The target is bS6, a protein of the small ribosomal subunit from Rickettsia prowazekii. The site combines an exposed strand edge, a neighbouring helix and an extended segment near the C-terminus. The binder is a 125-residue nanobody, numbered sequentially along its chain. All structures and binding effects described here are predicted by computation, and none is measured in a laboratory.

Target sequence: MSFYESVFIIRQDVSLNDIDKIVDDFTKIIKDNNGTIIKKEYWGLRTLAYKIGNNKKGHYYFLGIDITSNVKEELERKMKLNENIIRFLTIKADSISSEPSPILKNQSTENTPVIDVTINN

Starting nanobody: EVQLVESGGGLVQAGGSLRLFCAASGFSSGFLLTAWLRQAPGKRREWVAYIQDDGSTNYADSVRDRFTISRDNAKNTVSLQMNSLKPEDTAIYFCAASNVMVTRRGRRSYPLHHWGQGTQVTVSS

In silico complex, binder last:
């Protein structure tokens, strides 16, 4: 099990509801293979550095996950097969930050209230 | 950016029921945990119920068996059904959510980075 950061870009013409369905499919792969979702962030519709097909923009989505390398390969295989995914990158990370990503306008605070859930599995 | 909006608060007689709703405005791909918290006058804010992305629920002892948290994925809403209301349930009720989990020795911690404005619930005797 290792931490990974996965960023994928969805075609600009995909609705927000369909983005949720795509993300659910990917998170299901992770959960079904004993992986853990650490962080989920939608980064918004953003201009691409260059056009990909007819897309000048794309929906950026971030997953912070704790998975095996086999699950990483399966996840990336599914991303390659999904016609709505125009690009993705998954990299190994030492840790997944609990703070909102800097690309979002939300500010982290040290006094953010927390819900603790006992791990009884 | 994601905004949470509560509704359904109001004045109710003791023994009555209310249903609160929390809707995510803007884009939401699902939170890892959504919670209802409340703050009574002069007291600290406390959580009362939460629901995780797998559907697991938990309740504070003071509301267990009287309150039910549920999620409607089609409407992207989380609701709190409050039955057998008591005057001590009078508080401002907040919806809050976390998109991140931190693991600590035997515990999963969910920082509540997304908050609604709150809705007043008043239970008269």
């Amino acid at each position: 099990m290792s931490f990974y950061e996965s960023v994928f870009i969805i075609r600009q013409d995909v609705s927000l509801n369909d983005i949720d369905k795509i993300v659910d499919d990917f998170t299901k792969i992770i959960k079904d293979n004993n992986g853990t979702i650490i962080k989920k962030e939608y980064w918004g519709l953003r201009t691409l550095a260059y056009k990909i097909g007819n897309n000048k923009k794309g929906h950026y989505y971030f997953l912070g996950i704790d998975i095996t390398s086999n699950v990483k390969e399966e996840l990336e295989r599914k991303m390659k097969l999904n016609e709505n995914i125009i690009r993705f990158l998954t990299i190994k990370a030492d840790s997944i930050s609990s703070e909102p990503s800097p690309i979002l306008k939300n500010q982290s605070t040290e006094n953010t209230p927390v819900i603790d859930v006992t791990i009884n599995n | 950016e994601v905004q949470l909006v509560e509704s359904g608060g109001g004045l109710v007689q003791a023994g009555g029921s209310l249903r609160l709703f929390c809707a995510a405005s803007g884009f939401s791909s699902g939170f890892l945990l959504t919670a209802w918290l409340r703050q009574a006058p002069g007291k600290r804010r406390e959580w009362v119920a939460y629901i995780q992305d797998d559907g697991s629920t938990n309740y504070a002892d003071s509301v267990r068996d009287r309150f039910t948290i549920s999620r409607d994925n089609a409407k992207n809403t989380v609701s709190l059904q409050m039955n057998s209301l008591k005057p001590e349930d009078t508080a401002i009720y907040f919806c809050a959510a976390s998109n991140v989990m931190v693991t600590r020795r035997g515990r999963r911690s969910y920082p509540l980075h997304h908050w609604g404005q709150g809705t007043q619930v008043t239970v008269s005797s």

In the starting model, the nanobody's CDR3 forms backbone hydrogen bonds with two stretches of the target, I38 to K40 and P113 to I119, while CDR1 lies against the helix. Each candidate is made from and compared with the reference, the best design so far, which at first is the starting nanobody. Edits always refer to binder residues.

Q: What does V102I in CDR3 do?

A: Predicted binding is about the same, so the reference stays. V102 rests against target S98, whereas the slightly larger isoleucine meets target I115 and V117. Binder L32 and L37 gain contacts, but binder Y50 and Q52 lose theirs with target V117, so the gains and losses may cancel.

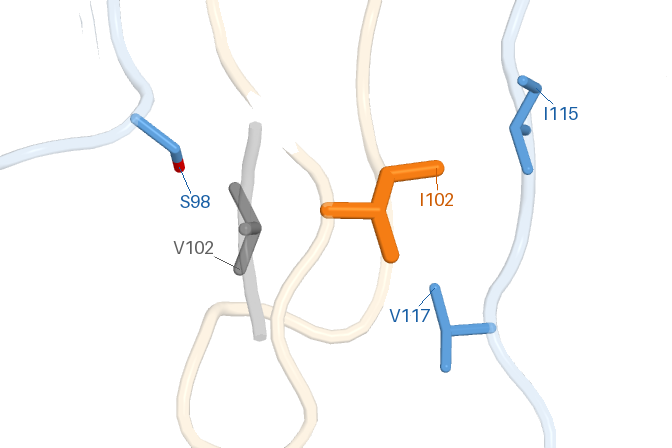
V102I is shown with target S98, I115 and V117, with the old side chain in gray, the new one in orange and target residues in blue. Only one of the repeated predictions is pictured each time, with dashes for its possible hydrogen bonds; a bond that most other predictions lack is treated as absent in the text.

Q: How does Y50M in CDR2 fare?

A: It weakens predicted binding and is dropped. Y50 lies against target I115 and V117, and with methionine the nanobody cannot be placed reliably. A broad, rigid ring probably covers these branched hydrophobic side chains better than a flexible chain does.

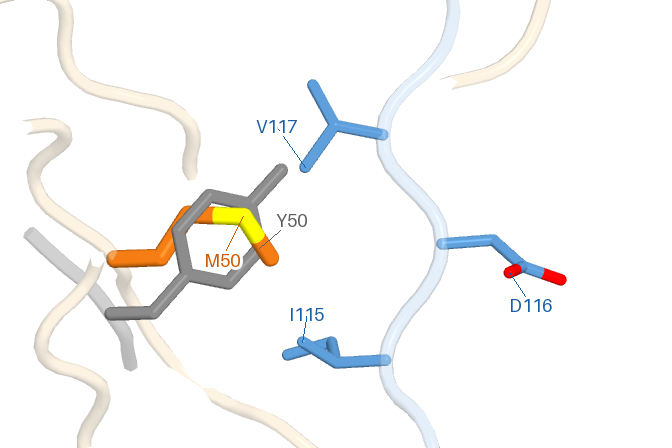
Y50M is shown with target I115, D116 and V117.

Q: What happens when CDR3 takes N99W and Y110M together?

A: Predicted binding is much weaker, and neither edit is kept. In the reference, N99 hydrogen-bonds to the backbone of target K40 through both its backbone and its side chain. Y110 pairs its backbone with target I115 and touches V117. The candidate has no dependable pose. Tryptophan may crowd the strand edge, or methionine may replace the ring poorly, but the two effects cannot be separated.

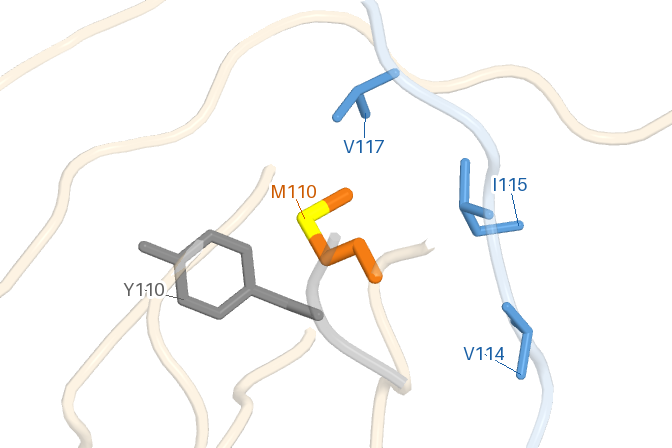
Y110M is shown with target V114, I115 and V117.

Q: What about A35L in CDR1 with S109K in CDR3?

A: The pair gives weaker predicted binding and is set aside. A35 only grazes target I115, while S109 hydrogen-bonds to target D116. Lysine might seem a natural partner for that aspartate, but the modelled complex is too uncertain to show a salt bridge. Crowding by leucine and loss of the short serine bond are both plausible causes.

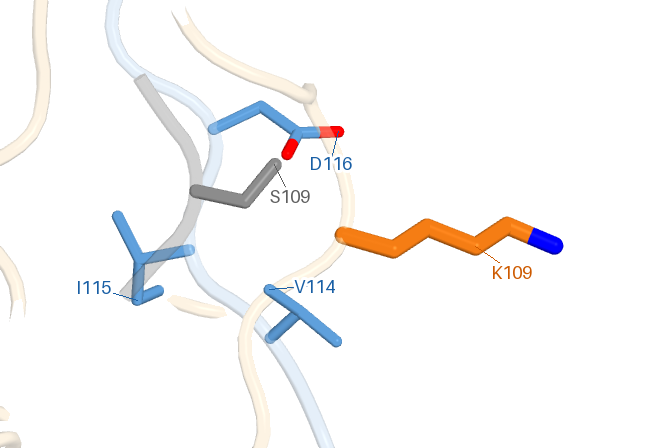
S109K is laid onto the earlier design's pose beside target V114, I115 and D116.

Q: How does a candidate with S109M and L112Y, both in CDR3, compare?

A: Its predicted binding is weaker, leaving the reference in place. M109 touches target V114 and D116 but gives up serine's hydrogen bond. Y112 keeps leucine's contact with target I115, yet loses both the packing and the backbone bond with P113. Binder W115 also loses P113, among other rearrangements. Together the edits appear to loosen the fit along the C-terminal segment.

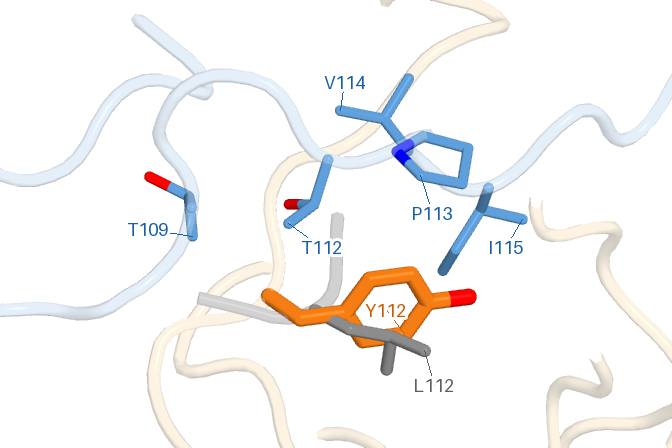
L112Y is shown with target T109, T112, P113, V114 and I115.

Q: What is the effect of R105S in CDR3?

A: Predicted binding is essentially unchanged, and the reference keeps R105. Neither arginine nor serine has a lasting contact with the target, which probably explains why removing the charge matters so little.

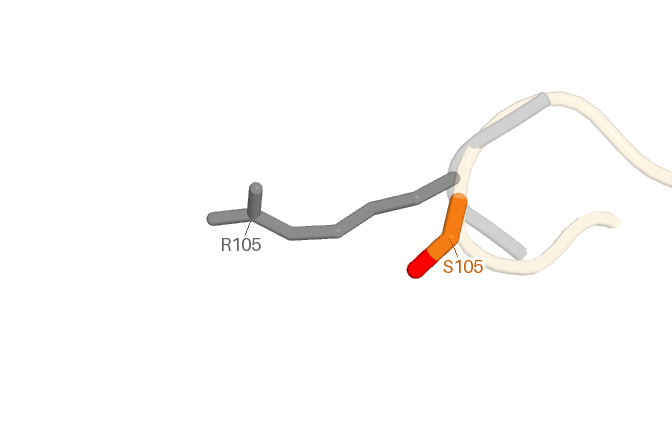
R105S is shown with no target residue near enough to draw.

Q: What comes of combining V100Q and S109D in CDR3?

A: Binding is predicted to be weaker, so both edits are discarded. V100 sits against target K39 and S98, and S109 bonds to target D116. No trustworthy pose shows what replaces these contacts. Aspartate could repel D116, and glutamine could fit poorly where a compact nonpolar residue sits, so either edit may be responsible.

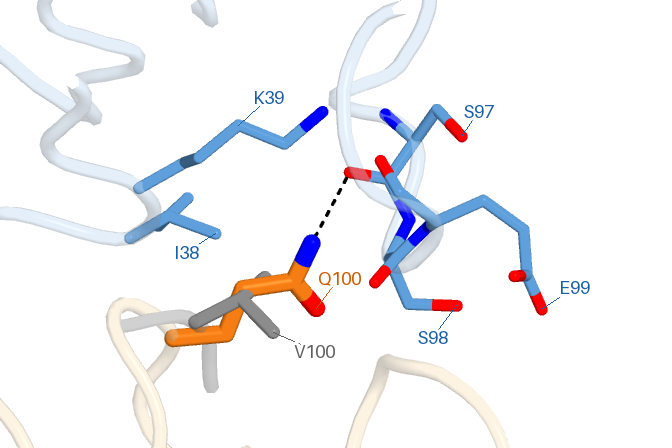
V100Q is shown with target I38, K39, S97, S98 and E99.

Q: What does F27M do in CDR1?

A: Predicted binding weakens, and F27 stays. Its ring lies in a hydrophobic patch formed by target L16, I19, Y42 and Y61. The methionine candidate finds no clear placement, suggesting that nonpolar character alone is not enough here.

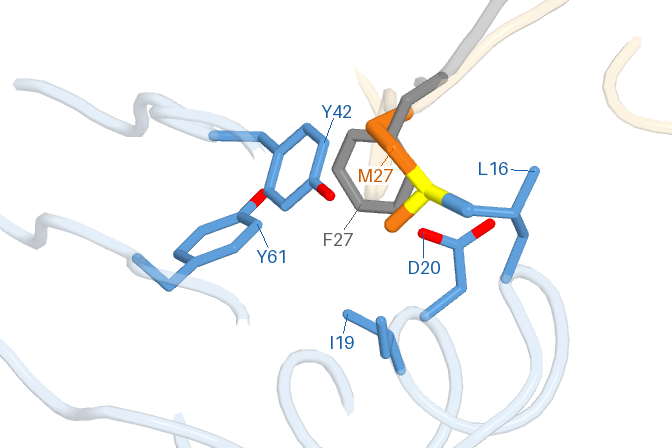
F27M is shown with target L16, I19, D20, Y42 and Y61.

Q: And F27L at the same position?

A: This too gives weaker predicted binding with an uncertain pose, and it is not kept. Leucine and methionine differ in shape, but both lack a ring. In this reference, the patch around the target's two tyrosines seems to prefer phenylalanine's larger, flat surface.

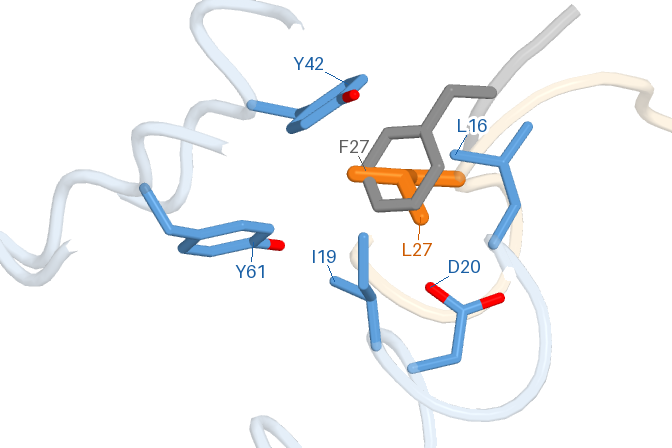
F27L is shown with target L16, I19, D20, Y42 and Y61.

Q: How do M101F and T103R in CDR3 fare together?

A: Predicted binding is stronger, and this candidate becomes the reference. Before the edits, M101 pairs its backbone with target I38, and T103 only brushes target I119. Now the pose shifts. F101 bonds to the backbone of target K40 and lies against I37 and K40, while R103 takes over the backbone bond with I38 and touches T36, I38 and I119.

Elsewhere, binder D53 gains a salt bridge with target K40, and binder S29 loses its hydrogen bond to that residue. Binder F27 leaves target L16 and I19 and meets L45, while binder N73 reaches target L16. The ring and arginine's long chain plausibly cover the strand better, though neither edit can be credited alone.

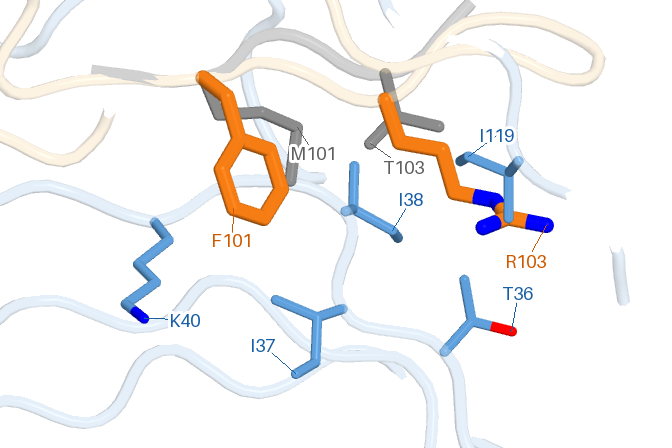
M101F and T103R are shown with target T36, I37, I38, K40 and I119, with the old binder laid onto the new pose.

Q: What follows from G30M in CDR1 with R108I in CDR3?

A: Predicted binding is far weaker, and the pair is dropped. G30 makes only glancing contact with target Y42 and Y61. R108 sits near the like charge of target K31, but it also pairs its backbone with V117 and rests on I119. Any relief of that repulsion is apparently outweighed. Without a reliable pose, the contacts cannot say how, or by which edit.

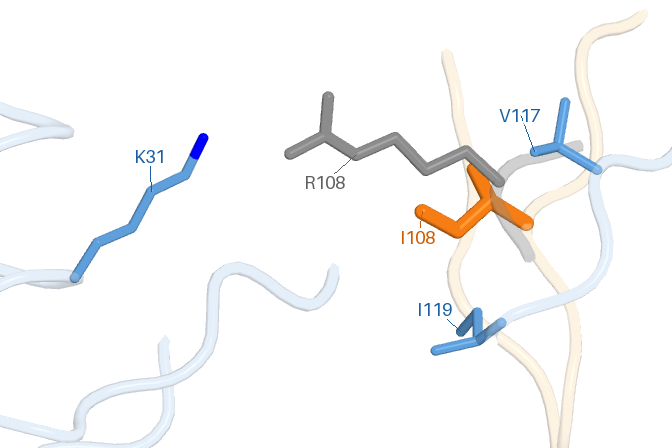
R108I is shown with target K31, V117 and I119.

Q: What does L32T in CDR1 change?

A: It makes predicted binding much weaker, so L32 remains. Leucine lies against target K40, whose side chain has a long nonpolar stem, and the threonine candidate has no settled pose. A shorter, more polar residue may be unable to cover that stem.

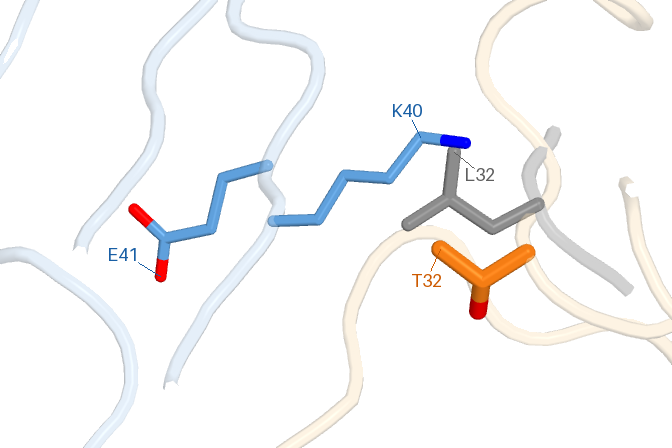
L32T is shown with target K40 and E41.

Q: How does F101E in CDR3 compare with the reference?

A: Much weaker predicted binding results, and F101 is retained. Glutamate keeps the backbone bond and packing with target K40 but loses I37, and no salt bridge with the lysine appears. Binder F27 also loses target L45, and new contacts from binder V100, R103 and H113 do not compensate. The position seems to need hydrophobic surface more than an opposite charge.

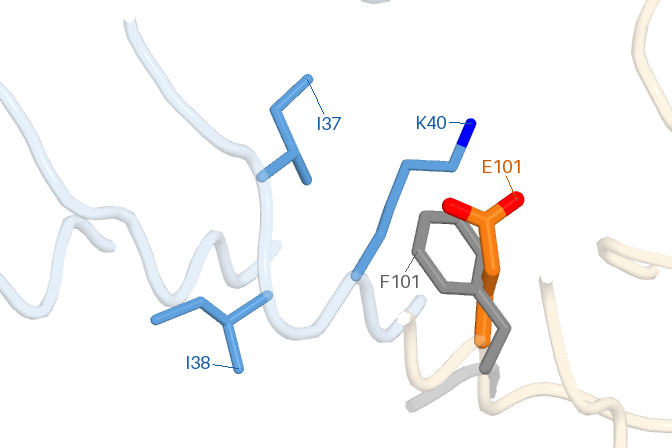
F101E is shown with target I37, I38 and K40.

Q: What happens with G30I in CDR1?

A: Predicted binding becomes stronger, and G30I joins M101F and T103R in the reference. Where glycine scarcely reaches target Y42 and Y61, isoleucine nestles against L16, I19 and Y42. It probably refills the part of the hydrophobic patch that binder F27 leaves when the pose shifts. G30M is tested only alongside R108I, so that result could reflect either methionine's shape or the accompanying edit.

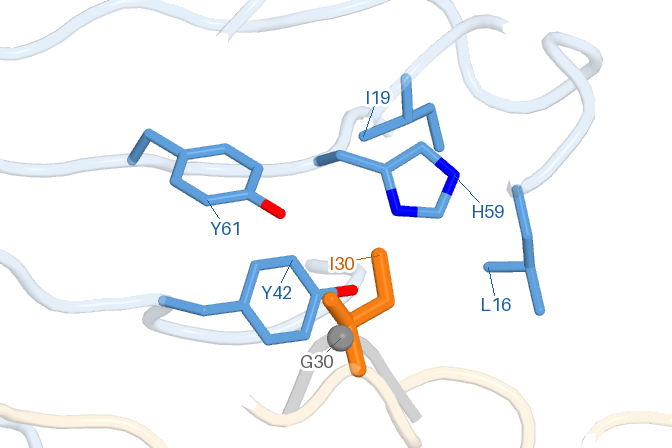
G30I is shown with target L16, I19, Y42, H59 and Y61.

Q: What is the effect of H114T in CDR3?

A: Predicted binding stays about level, and the edit is not adopted. Neither side chain holds a steady contact with the target. Neighbouring binder H113 loses its contact with target T112, apparently at little cost.

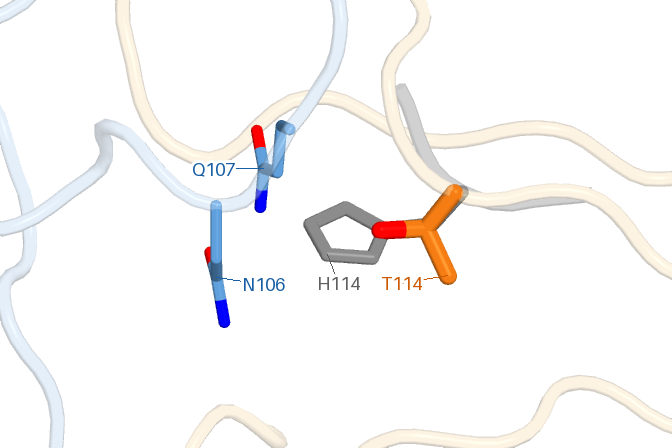
H114T is shown with target N106 and Q107.

Q: Which design is best overall?

A: It is the nanobody carrying G30I, M101F and T103R. Its predicted binding is much stronger than that of the start, although the modelled interface is only moderately certain.

Final nanobody: EVQLVESGGGLVQAGGSLRLFCAASGFSSIFLLTAWLRQAPGKRREWVAYIQDDGSTNYADSVRDRFTISRDNAKNTVSLQMNSLKPEDTAIYFCAASNVFVRRRGRRSYPLHHWGQGTQVTVSS

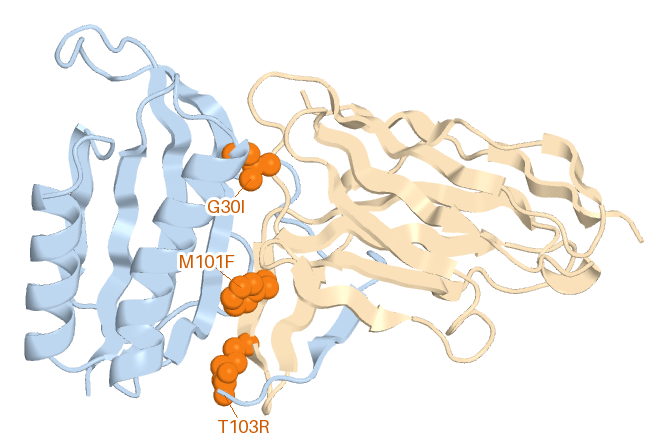
The whole final complex is shown with the target in pale blue, the binder in pale orange and the side chains that differ from the start as orange spheres.

Q: What does this target want from a binder?

A: The predictions favor a CDR3 that pairs its backbone with both stretches of the target. Binder N99, F101 and R103 pair with target Y42, K40 and I38, while binder G106, R108, Y110 and L112 pair with target I119, V117, I115 and P113.

Around that frame, they favor well-fitted nonpolar cover. Binder I30 fills the patch of target L16, I19 and Y42, binder L32 covers target K40, and the ring of binder Y50 covers target I115 and V117. An aromatic residue at binder position 101, together with a long arginine at 103, suits the strand around target I37 and I38. Polar partners complete the modelled fit, with binder D53 facing target K40 and binder S109 facing target D116.

The predictions argue against swapping the rings at binder positions 27 and 50 for the aliphatic chains tried, at least in the starting pose, and against threonine at 32 or glutamate at 101. Replacing binder S109 also looks risky, though each such candidate carries a second edit. Binder positions 105 and 114, which lack steady contacts, show little response to the edits tried.